Engineer: The target is a DUF3887 domain-containing protein from Alcaligenaceae: MNFLRNAILGLLMAGTLHGAPVLAADAAAIEAENQAIKSLLTAIENKDYQQFVEPGTSDFAKLDPAQFQAVAEQIGPRLHAGYQVQRLGDYRQQRYVFSLWKISFKDGGDELVGTLNLQDGKVGGFVLR

The starting antibody Fv, numbered sequentially along each chain, is: VH: EVQLVESGGGLVQPGGSLRLSCAASGFTFSDYWMNWVRQAPGKGLEWVGQIYNKKLNYTTHYAESVKGRFTISRDDSKNSLYLQMNSLKTEDTAVYYCARANTLTFALDYWGQGTTVTVSS VL: DIVMTQTPLSLSVTPGQPASISCKSSQSLDKFLPKSWFNWVLQKPGQSPQRLIYEVSNRFSGVPDRFSGSGSGTDFTLKISRVEAEDVGVYYCMQSNLPYTFGQGTKLEIK

Predicted complex (target, then binder):
């Protein structure tokens, strides 16, 4: 069954619209999330602040470059050694949709969970746990 | 032993200017971010601003209450931090502390003894 | 600006008894993990401020183990398991998301 039908069915349901929950399940929306996650993790691996904020909203770009640098120094080497990402699902909070991403490292150490929010195709938020 | 020594405080009239200095020793000054924090008489601590090191292009950030009036600078060759204060107001009256920031935790891990600025007619 | 609210603002403790200080932020400090940008600072009477705890719960070298920090998100706590006379002073929480902000301070006294 095609992801586009699920998005259309969400719009046609009697319960009708409560924001855009079906966008996170839409294949086009998931591809946008994949591209954002790849860009964000690549920027962290490269320790490149400009690359990190480039796909983001103006509010996301207010991220302190020093905070980015501190985190990139801590996890960048682990990303560089090799990693995989897996989408775990999504949830809605305060009209925003958040997708959850498991990050597994080749070194076999502790995994991380990335929480991603997109706003009109731009990164509105990204948190690693 | 890490030491930070502020100087240049004094009495100044409203609208006046004053320049504070902080001499650093006992560590590689150029590796650290530096902060100014102030404390009005009988009040709590208030962050004034921060300057990054060369790696982050010496970028500065300020509390809204001083933005446009105060300028933080540093001279790594002299192990010195500076605060230029212009258009001073009575509410700028405080003890001014120089503080070192750890670049990974951002904690203010060493503080100077402070220098007193009094702004009054 | 992130507002840091400490409670209580003043605390009088019998020596040997525990003390607890709360600090609440107006926004979550769990931004861009794995770090919480939260610290505790102590100012003893007549002295400059001094470092106490970084990243919520880590004591700086020389800080006695009777001090412990905890919390996440918007809610943080400093505990002293057995207050000693040398612990008197004003305790400030601080958050390190620009612009940096301090709590109002909690004055700890011995009674």
């Amino acid at each position: 069954m095609n992801f586009l039908r699920n998005a259309i069915l969400g719009l046609l349901m009697a319960g009708t619209l409560h924001g855009a929950p079906v966008l996170a399940a839409d294949a086009a929306a998931i591809e946008a999330e994949n591209q954002a996650i790849k860009s964000l993790l690549t920027a962290i691996e490269n320790k490149d602040y400009q690359q990190f904020v480039e796909p983001g909203t103006s509010d996301f770009a207010k991220l302190d470059p020093a905070q980015f640098q501190a985190v990139a120094e801590q996890i960048g080497p682990r990303l560089h050694a090799g990693y995989q990402v897996q989408r775990l699902g999504d949830y809605r909070q305060q009209r925003y949709v958040f997708s959850l991403w498991k990050i597994s490292f080749k070194d076999g150490g502790d995994e991380l969970v990335g929480t991603l929010n997109l706003q009109d195709g731009k990164v509105g938020g990204f948190v690693l746990r | 032993e890490v030491q930070l020594v502020e100087s240049g405080g004094g009495l100044v009239q409203p609208g006046g200017s004053l320049r504070l200095s902080c001499a650093a020793s006992g560590f590689t000054f150029s590796d650290y971010w530096m902060n100014w924090v102030r404390q009005a008489p009988g009040k709590g601590l208030e962050w004034v601003g921060q300057i990054y090191n060369k790696k982050l292009n010496y970028t500065t950030h300020y509390a809204e209450s001083v933005k446009g009036r105060f300028t933080i600078s540093r001279d790594d060759s002299k192990n010195s931090l500076y605060l230029q204060m212009n258009s001073l107001k009575t509410e700028d009256t405080a003890v001014y502390y120089c503080a070192r920031a750890n670049t990974l935790t951002f904690a203010l891990d060493y503080w100077g003894q402070g220098t007193t600025v009094t702004v009054s007619s | 600006d992130i507002v840091m609210t400490q409670t209580p603002l003043s605390l009088s403790v019998t020596p040997g008894q525990p003390a607890s200080i709360s600090c609440k932020s107006s926004q979550s400090l769990d931004k861009f993990l794995p770090k919480s940008w939260f610290n505790w600072v102590l100012q003893k009477p007549g002295q400059s401020p001094q470092r106490l705890i970084y990243e919520v719960s880590n004591r700086f070298s020389g800080v006695p183990d009777r001090f412990s920090g905890s919390g996440s998100g918007t809610d943080f706590t400093l505990k002293i398991s057995r207050v000693e006379a040398e612990d008197v002073g004003v305790y400030y929480c601080m958050q390190s998301n620009l612009p940096y902000t301090f709590g109002q301070g909690t004055k700890l006294e011995i009674k």

Analyst: Every structure and binding outcome here comes from computation rather than experiment.

Engineer: In terms of binding, is light K35L an improvement or a regression over the starting design?

Analyst: A predicted regression. Light K35, in CDR-L1, only grazes target A70 and Q74. Leucine removes its charge, and the candidate has no reliable binding pose. Such faint contacts do little to explain the loss.

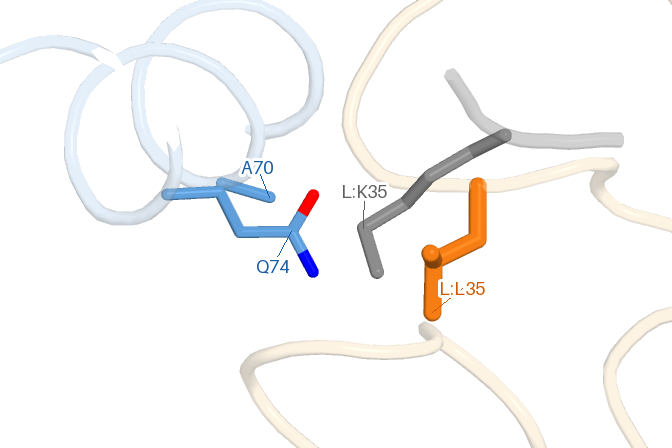
Light K35L is laid onto the earlier pose, with the old side chain gray, the new one orange, and target A70 and Q74 blue. The close-ups each come from a single predicted structure, whose polar contacts are dashed; some don't hold up in repeat predictions, and the text doesn't count them.

Engineer: Does combining heavy K55V with light D30W and P34T enhance affinity over the start?

Analyst: No, predicted affinity is diminished. Heavy K55 rests against target Q69 and forms a salt bridge with E73. Light D30 brushes target R129, and light P34 sits against target V71. The candidate cannot be placed confidently. Losing the charge pair or proline's rigidity could matter, but the effects are not separable.

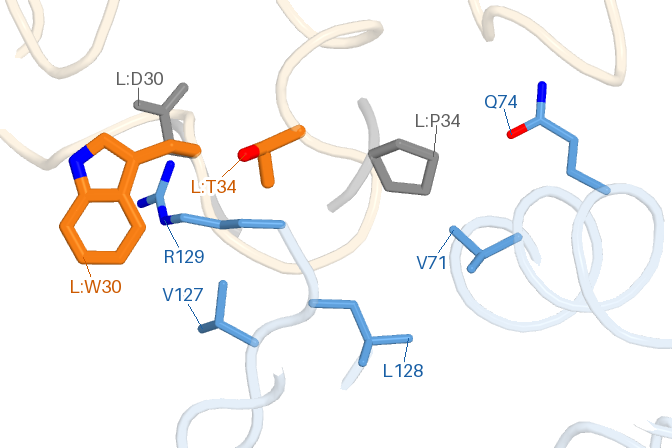
Light D30W and P34T are overlaid on the earlier pose beside target V71, Q74 and V127 to R129.

Engineer: Does heavy Y52D help or hurt?

Analyst: It hurts predicted binding, so the start remains the best design so far. Heavy Y52, in CDR-H2, hydrogen-bonds to target D64 and lies against A66. Aspartate yields no dependable pose, plausibly because it removes the ring and brings a negative charge toward an acidic residue.

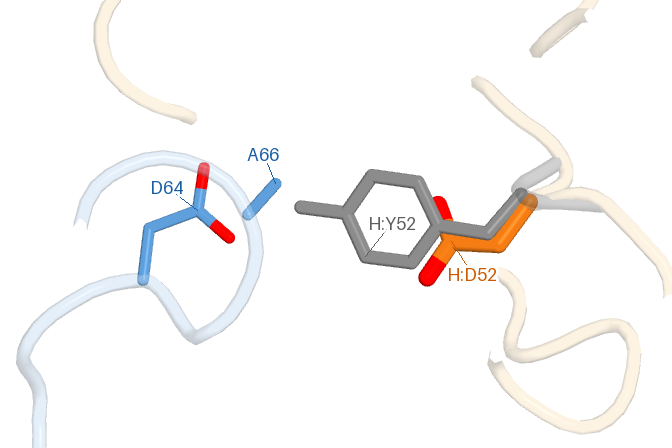
Heavy Y52D is overlaid on the earlier pose with target D64 and A66.

Engineer: Is heavy F106L with light F32Y an improvement or a regression?

Analyst: A large predicted improvement, and both mutations carry forward. In CDR-H3, heavy L106 keeps phenylalanine's contacts with target A66 and Q67 but drops A70. The ring at light 32 leaves target F52, Q67, F68 and V71 for F60 and L63. The pose shifts, bringing heavy W33 against target Q69, light L33 against target V71, and light P34 against target L128. That reseating may explain the gain, though neither mutation can be credited alone.

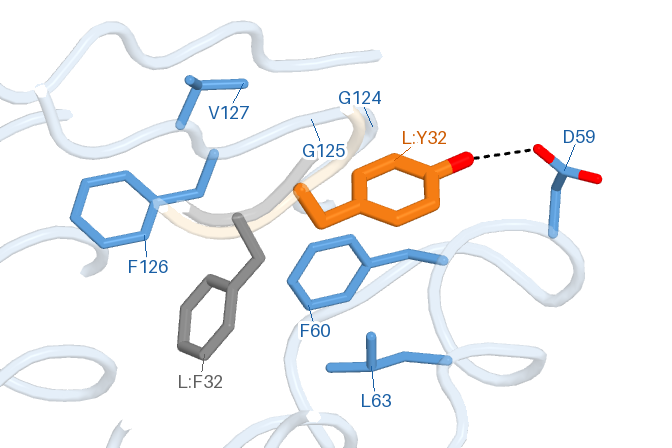
Light F32Y is shown with target residues including F60, L63 and F126.

Engineer: Does heavy L106F with light W37F show enhanced affinity over the best design so far?

Analyst: No, it is predicted to be greatly diminished. Heavy L106 contacts target A66 and Q67, while light W37 spans target Q67, A70 and V71. No convincing pose emerges. Restoring bulk at one site and shrinking the ring at the other may spoil the fit along this helix.

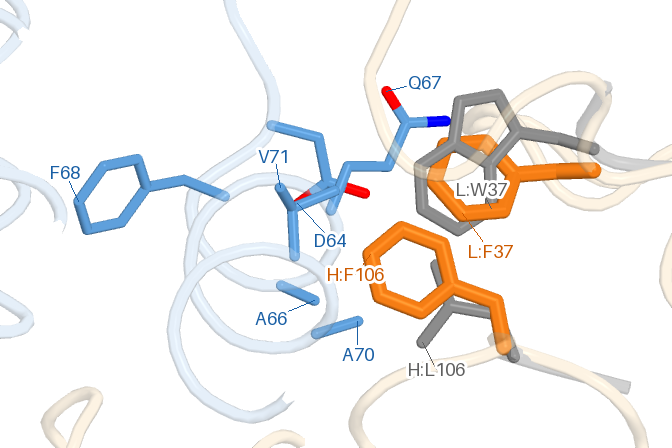
Heavy L106F and light W37F are overlaid on the earlier pose near target A66, Q67, A70 and V71.

Engineer: Do light Y32F, K35D and L98Q together help or hurt?

Analyst: They help in the prediction, and all three are kept. The pose shifts again. Where tyrosine met target F60 and L63, light F32 nestles among target I44, F52, L63, F68, V71, F126 and L128, with a backbone-to-backbone hydrogen bond to L128. Light P34 moves from target L128 to V127.

Light D35 gives up lysine's contact with target V71 and hydrogen bond to Q74, finding no steady partner. Light Q98 only skims target D64, which leucine rested against. Burying a ring without a hydroxyl in a hydrophobic pocket may outweigh those losses, but that mutation is not isolated.

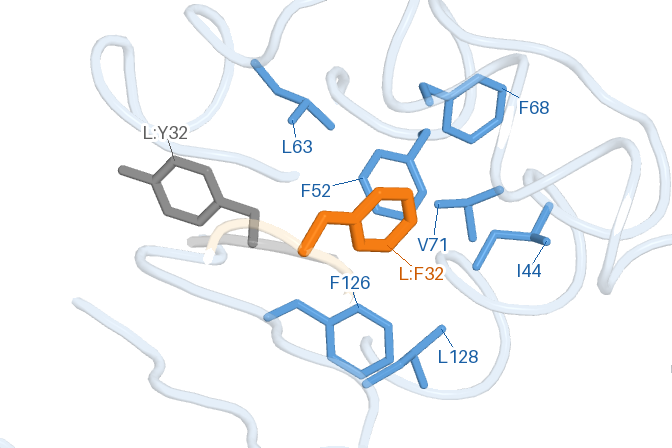
Light Y32F is shown with target I44, F52, L63, F68, V71, F126 and L128.

Engineer: Is light S96G an improvement or a regression?

Analyst: A large computed regression. Light S96, in CDR-L3, makes a backbone hydrogen bond with target Q67, and the glycine candidate has no trustworthy pose. Glycine keeps its backbone atoms, so the cause may be indirect, perhaps a looser loop.

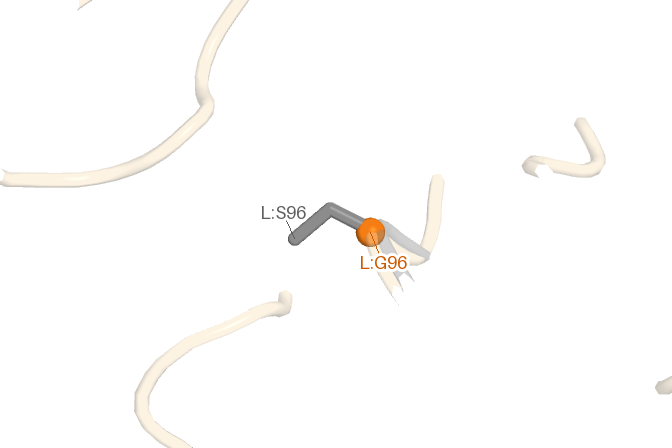
Light S96G is overlaid on the earlier pose, with no target residue near enough to draw.

Engineer: Does light D30Q enhance affinity?

Analyst: No, modelled affinity falls sharply. Both side chains only brush target R129, but light F32 loses target L63 and F126, and light P34 loses target V127. Aspartate may help position CDR-L1 so that its neighbours seat properly.

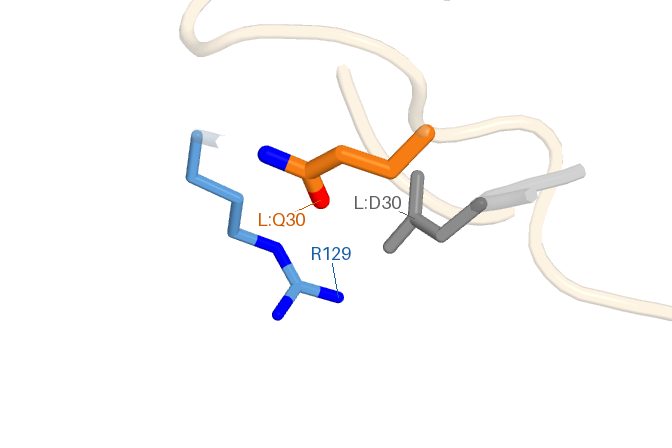
Light D30Q is shown beside target R129.

Engineer: Does light P34I with light N97R help or hurt?

Analyst: It hurts predicted binding badly. Light P34 lies against target V127 and R129, and light N97 hydrogen-bonds to target Q67. The candidate's placement is uncertain. Isoleucine may relax the loop, and arginine may be too long to replace asparagine's bond; either could be responsible.

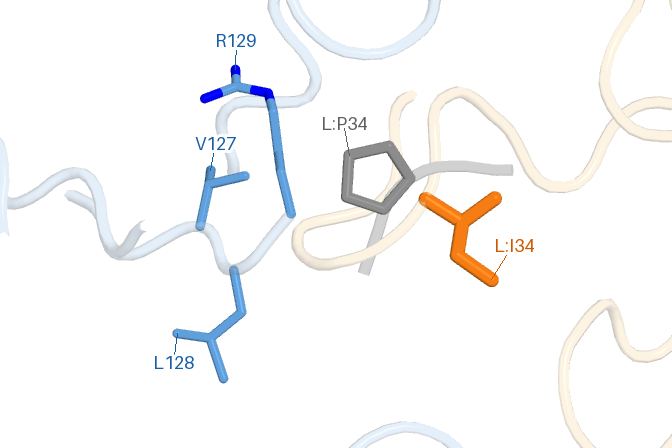
Light P34I is shown with target V127, L128 and R129.

Engineer: Is light W37M an improvement or a regression?

Analyst: A steep predicted regression. Light W37 covers target Q67 and V71, and methionine gives no reliable pose. A thin, flexible side chain probably cannot replace tryptophan's broad face against the helix.

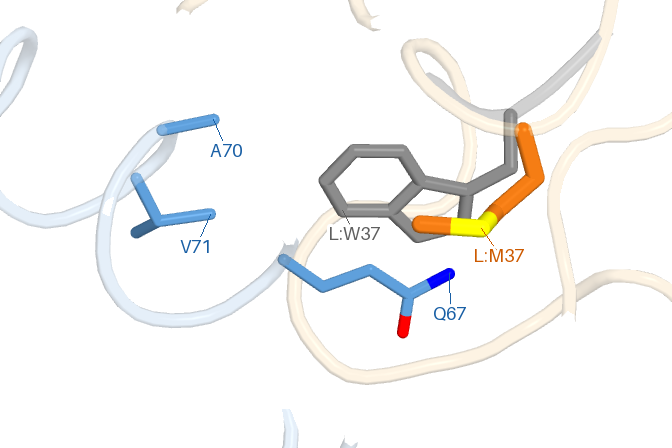
Light W37M is overlaid on the earlier pose with target Q67, A70 and V71.

Engineer: Does heavy W33F show enhanced affinity?

Analyst: Yes, predicted affinity is enhanced, making this the best design so far. In CDR-H1, phenylalanine keeps tryptophan's contact with target A66 and gives up Q69, while heavy K55 regains its salt bridge with target E73. The smaller ring may leave room for that pairing.

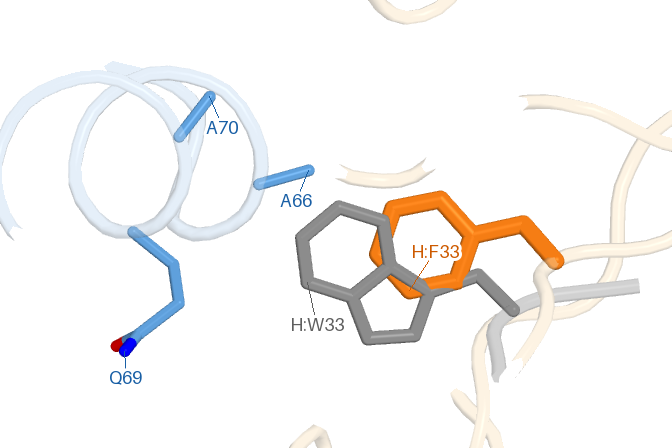
Heavy W33F is shown with target A66, Q69 and A70.

Engineer: Do light D30Y, W37T and Q98Y help or hurt?

Analyst: They hurt computed binding severely. In the best design so far, light D30 forms a salt bridge with target R129, light W37 covers target Q67 and V71, and light Q98 grazes target D64. The candidate has no clear pose. Losing the charge and the broad ring are likely causes, consistent with the single mutations at light 30 and 37.

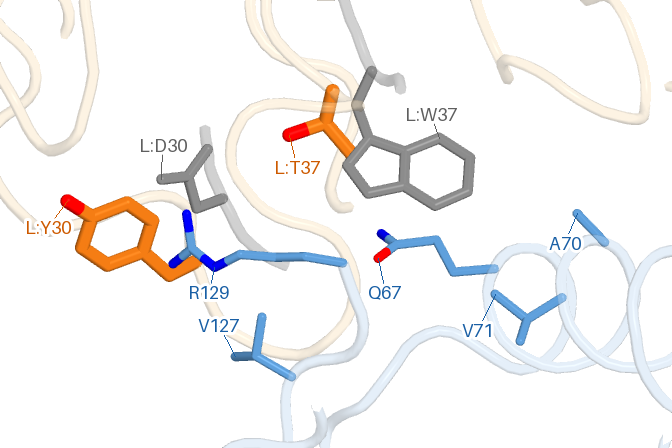
Light D30Y and W37T are shown with target Q67, A70, V71, V127 and R129.

Engineer: Is heavy L106T with light F32Q and N97S an improvement or a regression?

Analyst: A major predicted regression. Heavy L106 meets target A66 and Q67, light F32 fills the hydrophobic pocket, and light N97 bonds to target Q67. The replacements cannot be placed with confidence. Polar glutamine seems ill suited to that pocket, though the two smaller side chains may also contribute.

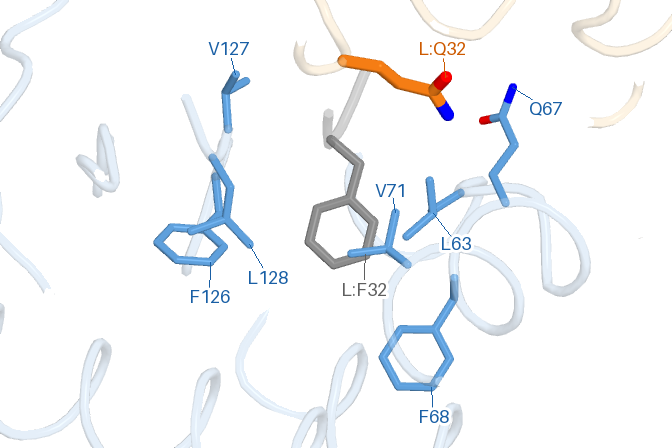
Light F32Q is overlaid on the earlier pose among target residues including L63, F68, V71, F126 and L128.

Engineer: Does heavy Y52N with light P34L enhance affinity?

Analyst: No, expected affinity is diminished. Heavy N52 loses tyrosine's hydrogen bond to target D64 and scarcely reaches A66. Light L34 has no steady contact, whereas proline met target V127 and R129. Also lost are the heavy K55 bridge to target E73, heavy L56's contact with target A66, and light F32's with target I44.

Heavy F33 gains target Q69, heavy K55 hydrogen-bonds to the backbone of target K47, and light E55 bonds to target Q74, but these apparently do not compensate.

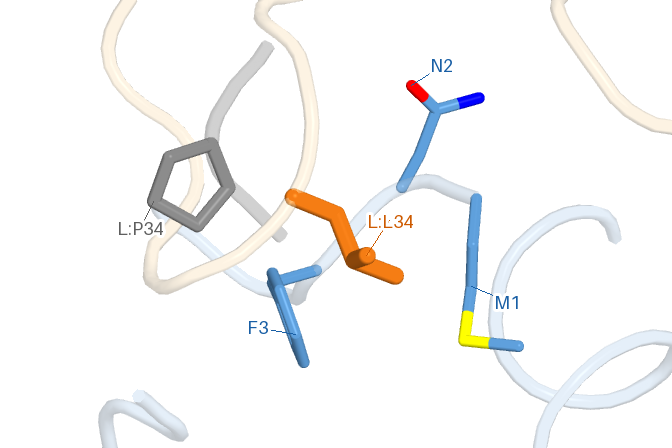
Light P34L is shown with the old binder laid onto the new pose, beside target M1, N2 and F3.

Engineer: Which design is best overall?

Analyst: The one carrying heavy W33F and F106L with light K35D and L98Q. Its predicted binding is far better than the start's, and its interface is modelled confidently: VH: EVQLVESGGGLVQPGGSLRLSCAASGFTFSDYFMNWVRQAPGKGLEWVGQIYNKKLNYTTHYAESVKGRFTISRDDSKNSLYLQMNSLKTEDTAVYYCARANTLTLALDYWGQGTTVTVSS VL: DIVMTQTPLSLSVTPGQPASISCKSSQSLDKFLPDSWFNWVLQKPGQSPQRLIYEVSNRFSGVPDRFSGSGSGTDFTLKISRVEAEDVGVYYCMQSNQPYTFGQGTKLEIK

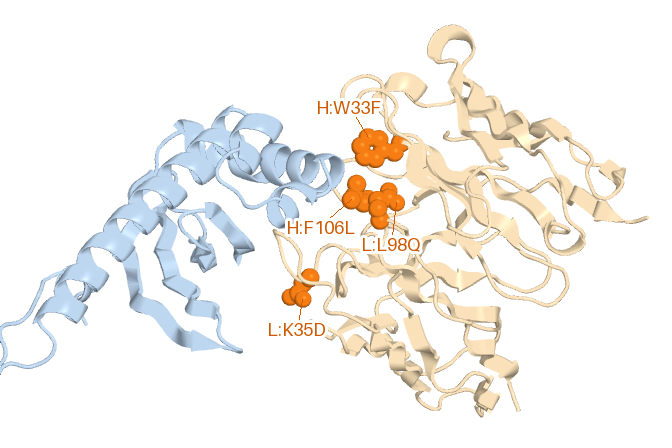
The whole complex shows the target in pale blue and the binder in pale orange, with side chains that differ from the start as orange spheres.

Engineer: What does this target want from a binder?

Analyst: The predictions favor phenylalanine at light 32, buried in the target's hydrophobic pocket with its backbone bonded to target L128. Around it, they favor acidic light D30 by target R129, nonpolar light L33 against target V71 and L128, and rigid light P34 along the strand.

On the target helix, the favored design sets broad light W37 over target Q67 and V71, with light S96 and N97 hydrogen-bonding to that glutamine. Heavy F33, L56 and L106 surround target A66. Heavy Y52 bonds to target D64, heavy K55 pairs with target E73, and heavy L104 makes a backbone hydrogen bond with target Q74.

The predictions argue against shrinking light W37, neutralizing light D30, or placing glycine at light 96 or aspartate at heavy 52. Preferences at light 32, 34 and 97 and heavy 55 and 106 are less certain, because those positions change only alongside others.